Mutations in a nanobody directed at a DUF4398 domain-containing protein

The target was a DUF4398 domain-containing protein from Polyangiaceae, possibly a single domain of it. The site was a helical surface with aromatic, aliphatic and charged side chains.

Target sequence: MGGLLLTGATGCGGSIYAITSSSASSKLETAEALGAERYAPYEFWYAKLHLHKAMEEASTADYGDAIKFAGTAEEYAEKAIVLAKQAHEGSGR

Starting nanobody (VHH): QLQLVESGGGLVQAGGSMRLSCAASRNIEDFFFGWHRQAPGKQRELVAKILDDLTAAADSVKGRFTISRDNTKNTVYLQMNSLKVEDTAVYYCAAHEPGYPEPYWGQGTQVTVSS

The predicted pose of the binder on its target:
Amino acid sequence: MGGLLLTGATGCGGSIYAITSSSASSKLETAEALGAERYAPYEFWYAKLHLHKAMEEASTADYGDAIKFAGTAEEYAEKAIVLAKQAHEGSGR
Amino acid sequence: QLQLVESGGGLVQAGGSMRLSCAASRNIEDFFFGWHRQAPGKQRELVAKILDDLTAAADSVKGRFTISRDNTKNTVYLQMNSLKVEDTAVYYCAAHEPGYPEPYWGQGTQVTVSS
């Protein structure tokens, strides 16, 4: 199997990981801008730690695990956004 | 309600090692933990954090400090190696519960690194 064919880094797993991790990262940036580190620290750090782990797994071409960790990061980043928005609506800030 | 008690601080020479403990008043499996520190005249900063088996450390301590936990003892640890004078601070344990913004804090333990 040539390196190009084994470039699964750009194959199905790598492409899925790239999409998922980009979505998770974008939602984490949104959560951070909303103050989620203060308003939803558990969910925010849950997302950050899982995204960091996803990046480590991807660096060794473990895309199955990388996708799972990135998906979890996205889920908790979204939870962090929701909680932070609720805190803003309640406080008027 | 969760009570946290830090211990293990004290005086240590630069280059030395020290282990801090954070004992919790009940089961810790659902909590996210962090160690923070505050040097005189400085802002409190995050040092390391642990959620389940996932950990991260601040760049200033990466490779020197390791956070870990023992759920059977309801305790979180900070192993500090290759200590530097700039690591001198009060070290605090913090715990976060899902869905709640306010952390639980311990009282802090003083770490003093002498040259």

All structures and binding outcomes here were computed predictions, and none was measured experimentally. Residues are numbered sequentially along each chain, not by an antibody scheme. Each variant was made from and compared with the parent sequence, meaning the best design up to that point.

Variant 1, F32D with T55S, was predicted to weaken binding greatly and was discarded. In the parent sequence, CDR1 Phe32 lay against target Tyr42 and Trp45, while CDR2 Thr55 only grazed target Leu49. The variant could not be placed reliably. A carboxylate probably suited that aromatic surface poorly, although the mutations were not tested separately.

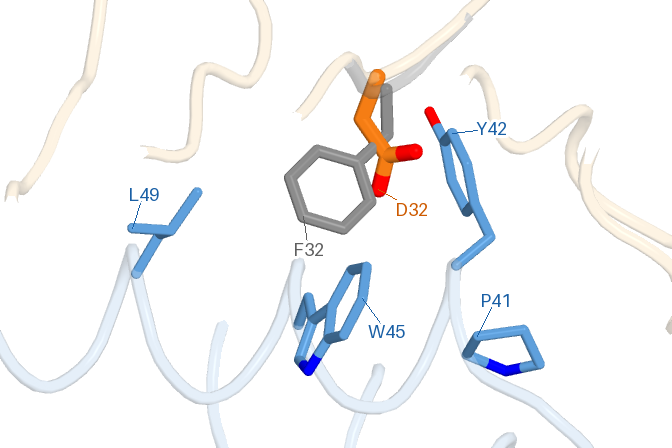
F32D overlaid on the parent pose, with the old side chain in gray, the new one in orange, and target Pro41, Tyr42, Trp45 and Leu49 in blue. Only one of the repeated predictions is pictured each time, with dashes for its possible hydrogen bonds; only those that persist from model to model count as bonds in the text.

Variant 2 combined H96L and E97N in CDR3 and came out far behind in the prediction. Binder His96 had rested on target Pro41 and Tyr42, whereas binder Glu97 hardly reached Tyr42. No dependable pose emerged, but the closer involvement of His96 made its replacement the likelier cause.

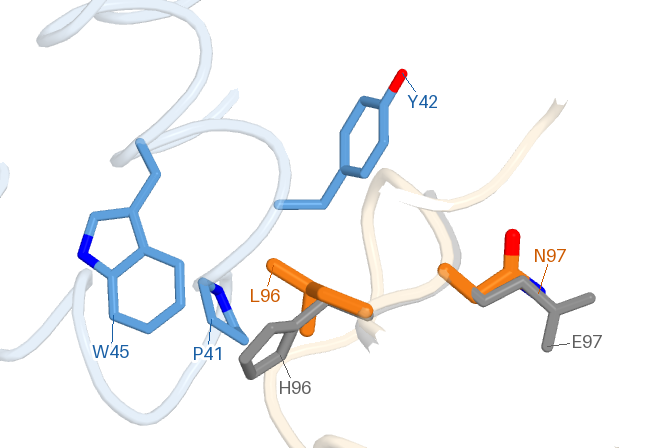
H96L and E97N overlaid on the parent pose, beside target Pro41, Tyr42 and Trp45.

Variant 3, L51V with P101A, was predicted to strengthen binding and became the parent sequence. In CDR2, Val51 retained the leucine's contacts with target Tyr42, Tyr46 and Leu49, and CDR3 Ala101 still met target Tyr39. Binder Asp52 gained a hydrogen bond to target Tyr46. The shorter valine may have let CDR2 settle into a better position for that bond, though the alanine could also have contributed.

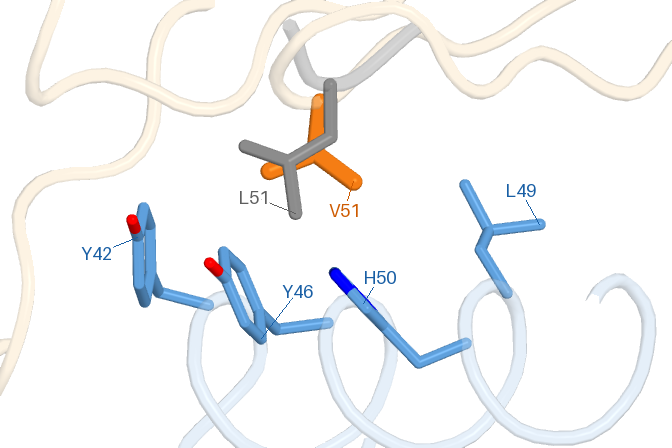
L51V with target Tyr42, Tyr46, Leu49 and His50.

V51I and L54F put variant 4 behind in the prediction, and neither was kept. Binder Ile51 contacted target Trp45 in place of Tyr42, and CDR2 Phe54 contacted target His52 in place of His50 while retaining Leu49 and Lys53. Both side chains remained hydrophobic but grew, which suggested that shape mattered along this helix.

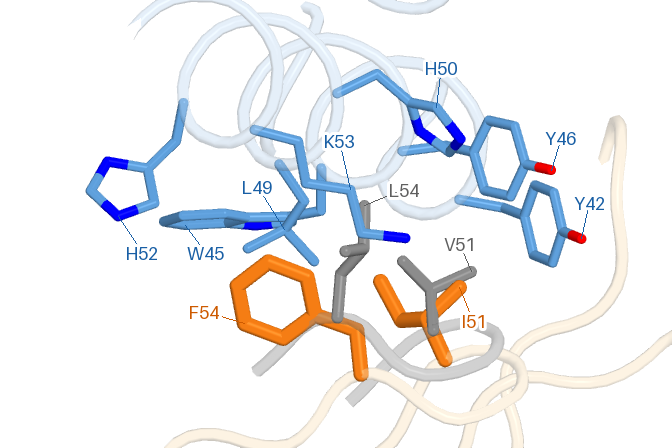
V51I and L54F with target Tyr42, Trp45, Tyr46, Leu49, His50, His52 and Lys53.

Variant 5 carried D30M and V51Y and fell far behind in the prediction, with no reliable pose. CDR1 Asp30 had been at the fringe of target Tyr42, while binder Val51 had sat among target Tyr42, Tyr46 and Leu49. A tyrosine ring was plausibly too large for that space.

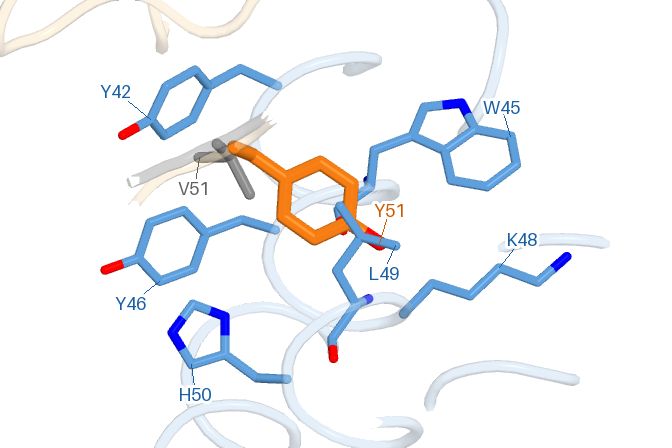
V51Y overlaid on the parent pose, near target Tyr42, Trp45, Tyr46 and Leu49.

In variant 6, D52Y and L54F were predicted to weaken binding sharply. They replaced the binder aspartate that bonded to target Tyr46 and the binder leucine that lay across target Leu49, His50 and Lys53. The added rings may have crowded CDR2, but the modelled complex was too uncertain to show this.

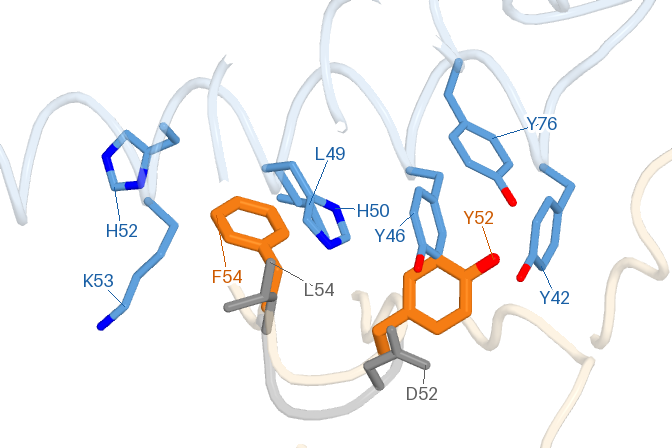
D52Y and L54F overlaid on the parent pose, near target Tyr46, Leu49, His50 and Lys53.

Variant 7, F32W with E97I, came out far behind in the prediction. Binder Phe32 had fitted against target Pro41, Tyr42 and Trp45, while binder Glu97 was peripheral. The variant gave no trustworthy pose, so excess bulk from the indole remained a likely but unconfirmed explanation.

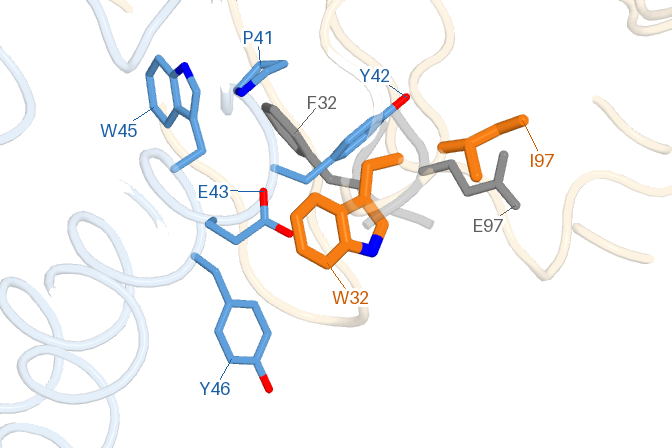
F32W and E97I with target Pro41, Tyr42, Glu43, Trp45 and Tyr46.

Variant 8 paired F32L with P98S, was predicted to strengthen binding greatly, and became the parent sequence. Binder Leu32 held on to target Tyr42 and Trp45 with a smaller side chain. CDR3 Ser98 preserved the proline's contact with target Tyr42 and added a hydrogen bond to target Glu43, which proline cannot donate. Elsewhere, binder framework Leu46 reached target Trp45, and binder Val51 lost contact with target Leu49. Both an easier fit against the aromatic rings and the new bond may have helped.

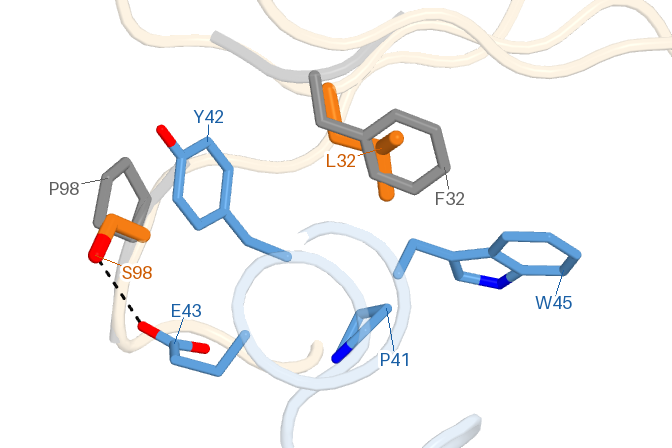
F32L and P98S with target Pro41, Tyr42, Glu43 and Trp45.

With V51I and L54V, variant 9 dropped far behind in the prediction. Binder Ile51 added a contact with target Leu49, but the shorter binder Val54 no longer reached target Lys53. Leucine's length may have been needed to meet the lysine's aliphatic stem. However, V51I was also present in variant 4 and could have contributed to both losses.

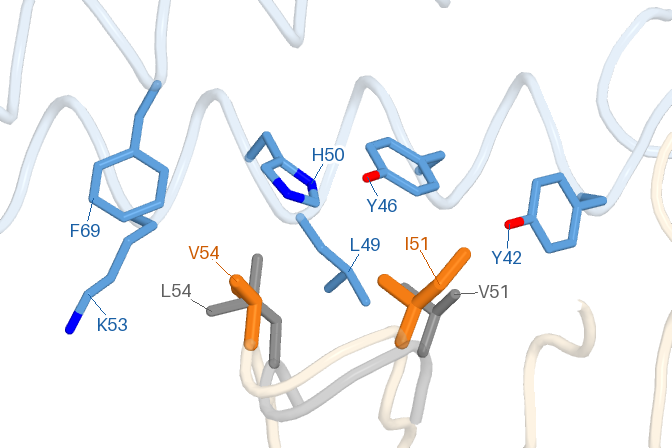
V51I and L54V with target Tyr42, Tyr46, Leu49, His50 and Lys53.

Variant 10, D30L with E97Q, left predicted binding about the same and was not adopted. Both binder positions only brushed target Tyr42 before and after mutation, so their negative charges appeared to matter little.

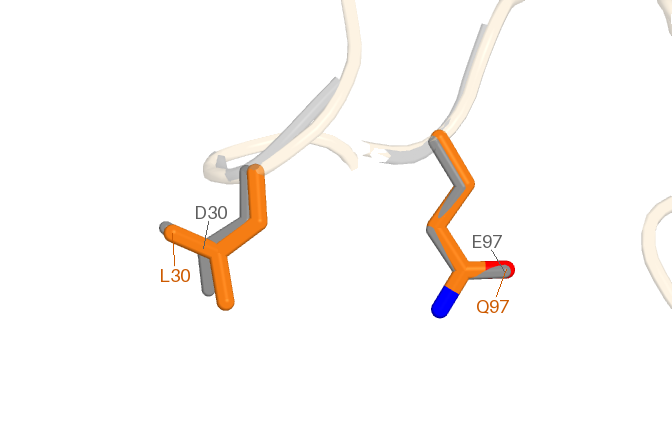
D30L and E97Q, with no target residue near enough to be drawn.

F31S and T55N left variant 11 level in the prediction, and the parent sequence stood. Binder residues 31 and 55 stayed at the margins of target Tyr42 and Leu49, respectively, which probably explained the tolerance. Binder Asp52 gained packing against target Tyr46 without evident benefit.

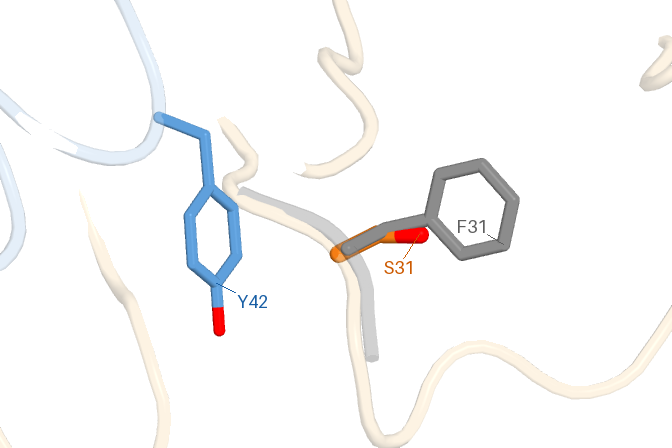
F31S with target Tyr42.

Variant 12 introduced L32F and K49L and was predicted to bind much more weakly. The restored binder Phe32 touched target Pro41 as well as Tyr42 and Trp45, and the new leucine in CDR2 met target Trp45 as the lysine had. Binder Val51 exchanged its contact with target Tyr42 for one with target Leu49. The larger ring may have displaced neighbouring packing, although losing the lysine could also have mattered.

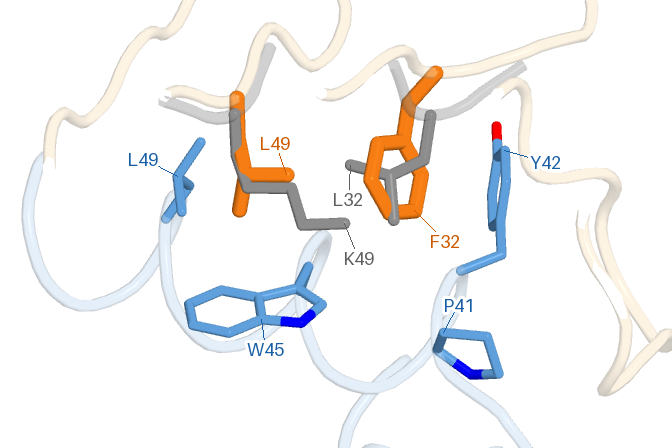
Binder mutations L32F and K49L with target Pro41, Tyr42, Trp45 and Leu49.

Variant 13, E97I with S98M, made no appreciable difference to predicted binding and was set aside. Binder Ile97 remained peripheral, and binder Met98 lay against target Tyr42 without the hydrogen bond to target Glu43. That bond therefore seemed dispensable, unless methionine packing compensated for it. The tolerance of E97I here also pointed to F32W as the likelier problem in variant 7.

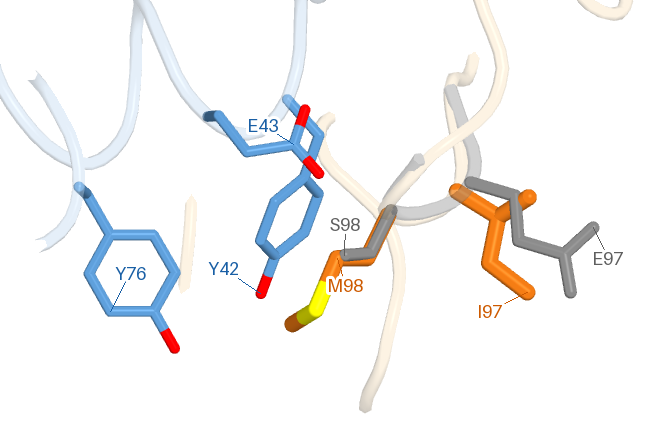
E97I and S98M with target Tyr42, Glu43 and Tyr76.

For variant 14, F33V and Y100R gave an essentially unchanged prediction and were not retained. Binder residue 33 had no persistent target contact in either form, and binder residue 100 only skimmed target Tyr39 and Pro41. Such limited involvement was consistent with their accepting very different side chains.

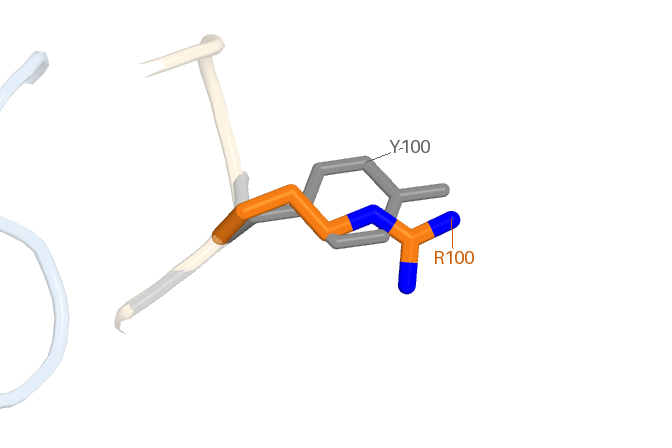
Y100R, with no target residue close enough to appear.

Variant 15 combined K49Y and D52W and came out even in the prediction, leaving the parent sequence in place. Binder Tyr49 extended from target Trp45 to target Leu49, while binder Trp52 packed against target Tyr46 instead of hydrogen bonding to it. Binder Leu32 gained target Tyr46, binder His96 regained target Tyr42, and binder Val51 traded target Tyr42 for Leu49. The added packing may merely have offset the lost interactions.

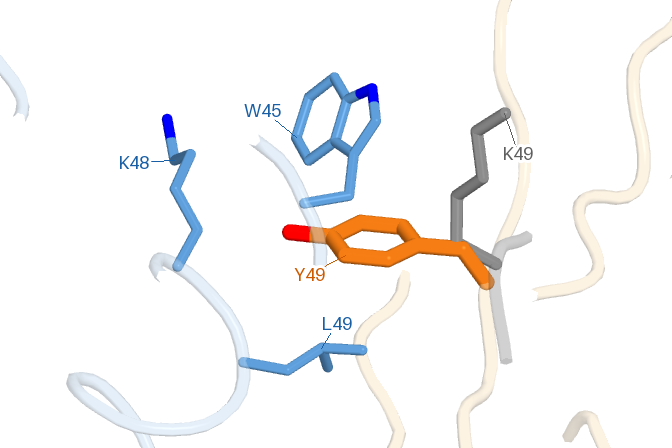
Binder mutation K49Y with target Trp45, Lys48 and Leu49.

In variant 17's predecessor, variant 16, L32F and G99A were predicted to weaken binding severely. Binder Phe32 again reached target Pro41, and binder Val51 gained target Leu49. In CDR3, Ala99 lost the backbone hydrogen bond that glycine had made to target Glu43 and only grazed target Pro41. Binder Ser98 and Asp52 lost their bonds to target Glu43 and Tyr46, respectively, and binder Ala101 left target Tyr39. Glycine may have permitted a loop conformation that alanine disfavored, but L32F, shared with variant 12, was also suspect.

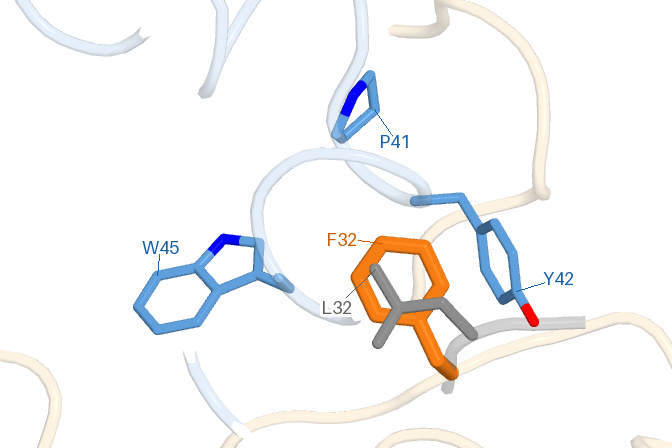
L32F with target Pro41, Tyr42 and Trp45.

Variant 17, F31S with K49F, came out behind in the prediction. Binder Ser31 remained marginal, binder Phe49 kept the contact with target Trp45, and binder His96 picked up target Tyr42. These contacts did not explain the decline. Because F31S had been tolerated in variant 11, K49F was the more probable cause.

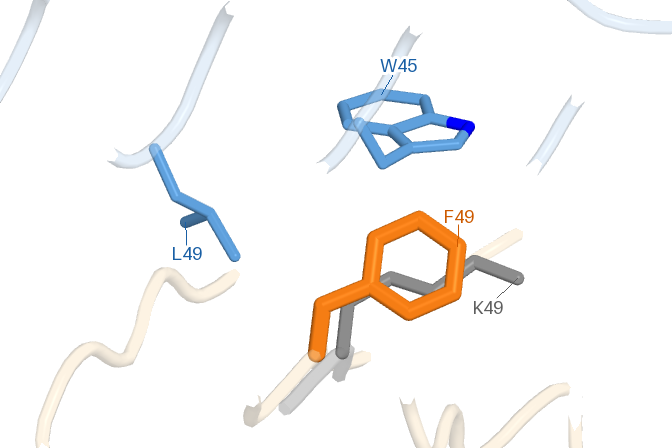
Binder mutation K49F with target Trp45 and Leu49.

D52E and H96N moved variant 18 ahead in the prediction, making it the parent sequence. Binder Glu52 maintained the hydrogen bond to target Tyr46 and also packed against that residue, while binder Asn96 preserved the histidine's contact with target Pro41. Glutamate's extra methylene plausibly allowed packing and bonding together. Similar packing had brought no gain in variant 11, however, so the smaller polar residue at position 96 may have shared the credit.

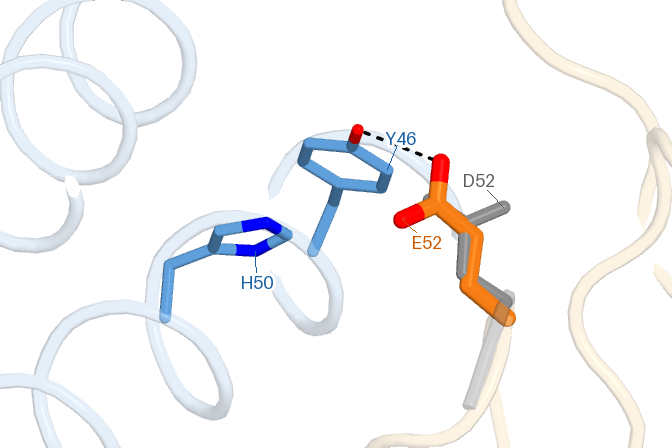
D52E with target Tyr46 and His50.

Variant 19, L32S with L54Q, was predicted to weaken binding greatly and was discarded. Binder Leu32 had covered target Pro41, Tyr42 and Trp45, whereas the serine made no lasting contact. The nanobody adopted a different pose, in which its Gln54 met target Ile19 instead of Leu49, His50 and Lys53. Making both leucines polar probably removed hydrophobic anchors that had held it at the site.

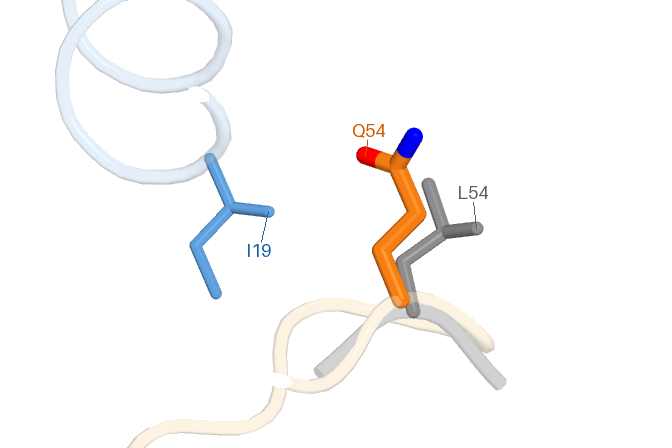
L54Q with target Ile19, with the parent binder overlaid on the new pose.

The best design overall was variant 18, which carried F32L, L51V, D52E, H96N, P98S and P101A. It came out far ahead of the starting nanobody in the prediction, and its interface was modelled with confidence.

Final sequence: QLQLVESGGGLVQAGGSMRLSCAASRNIEDFLFGWHRQAPGKQRELVAKIVEDLTAAADSVKGRFTISRDNTKNTVYLQMNSLKVEDTAVYYCAANESGYAEPYWGQGTQVTVSS

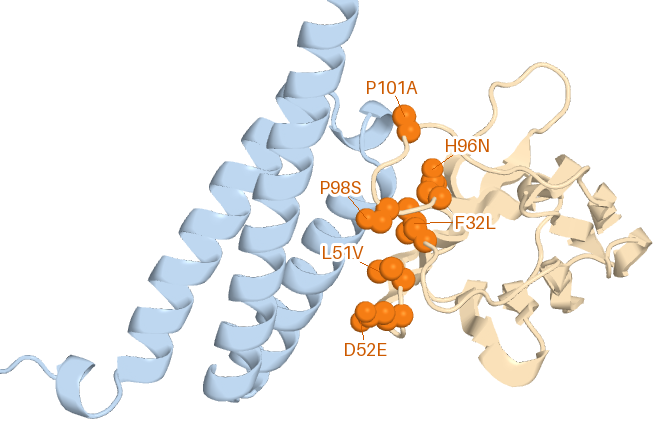
The whole final complex, with the target in pale blue, the binder in pale orange and the side chains that differ from the start as orange spheres.

Taken together, the predictions favored modestly sized aliphatic side chains against this target's aromatic-rich surface. These were binder Leu32 on target Pro41, Tyr42 and Trp45, binder Val51 on target Tyr42 and Tyr46, and binder Leu54 on target Leu49, His50 and Lys53. Binder Leu46 and Lys49 added packing around target Trp45, and binder Glu52 offered target Tyr46 both a hydrogen bond and packing. In CDR3, small or polar residues were favored, with Asn96 on target Pro41, Ala101 on target Tyr39, and Ser98 and the Gly99 backbone bonding to target Glu43, although methionine was tolerated at position 98.

The predictions disfavored variants with aromatic or polar residues at binder position 32, residues larger than valine at 51, phenylalanine, valine or glutamine at 54, leucine or phenylalanine at 49, leucine at 96, or alanine at 99. Because mutations came in pairs, these individual preferences were inferences. Binder positions 30, 31, 33, 55, 97 and 100 accepted changes without benefit, and at the central positions fit appeared to matter more for predicted binding than added bulk.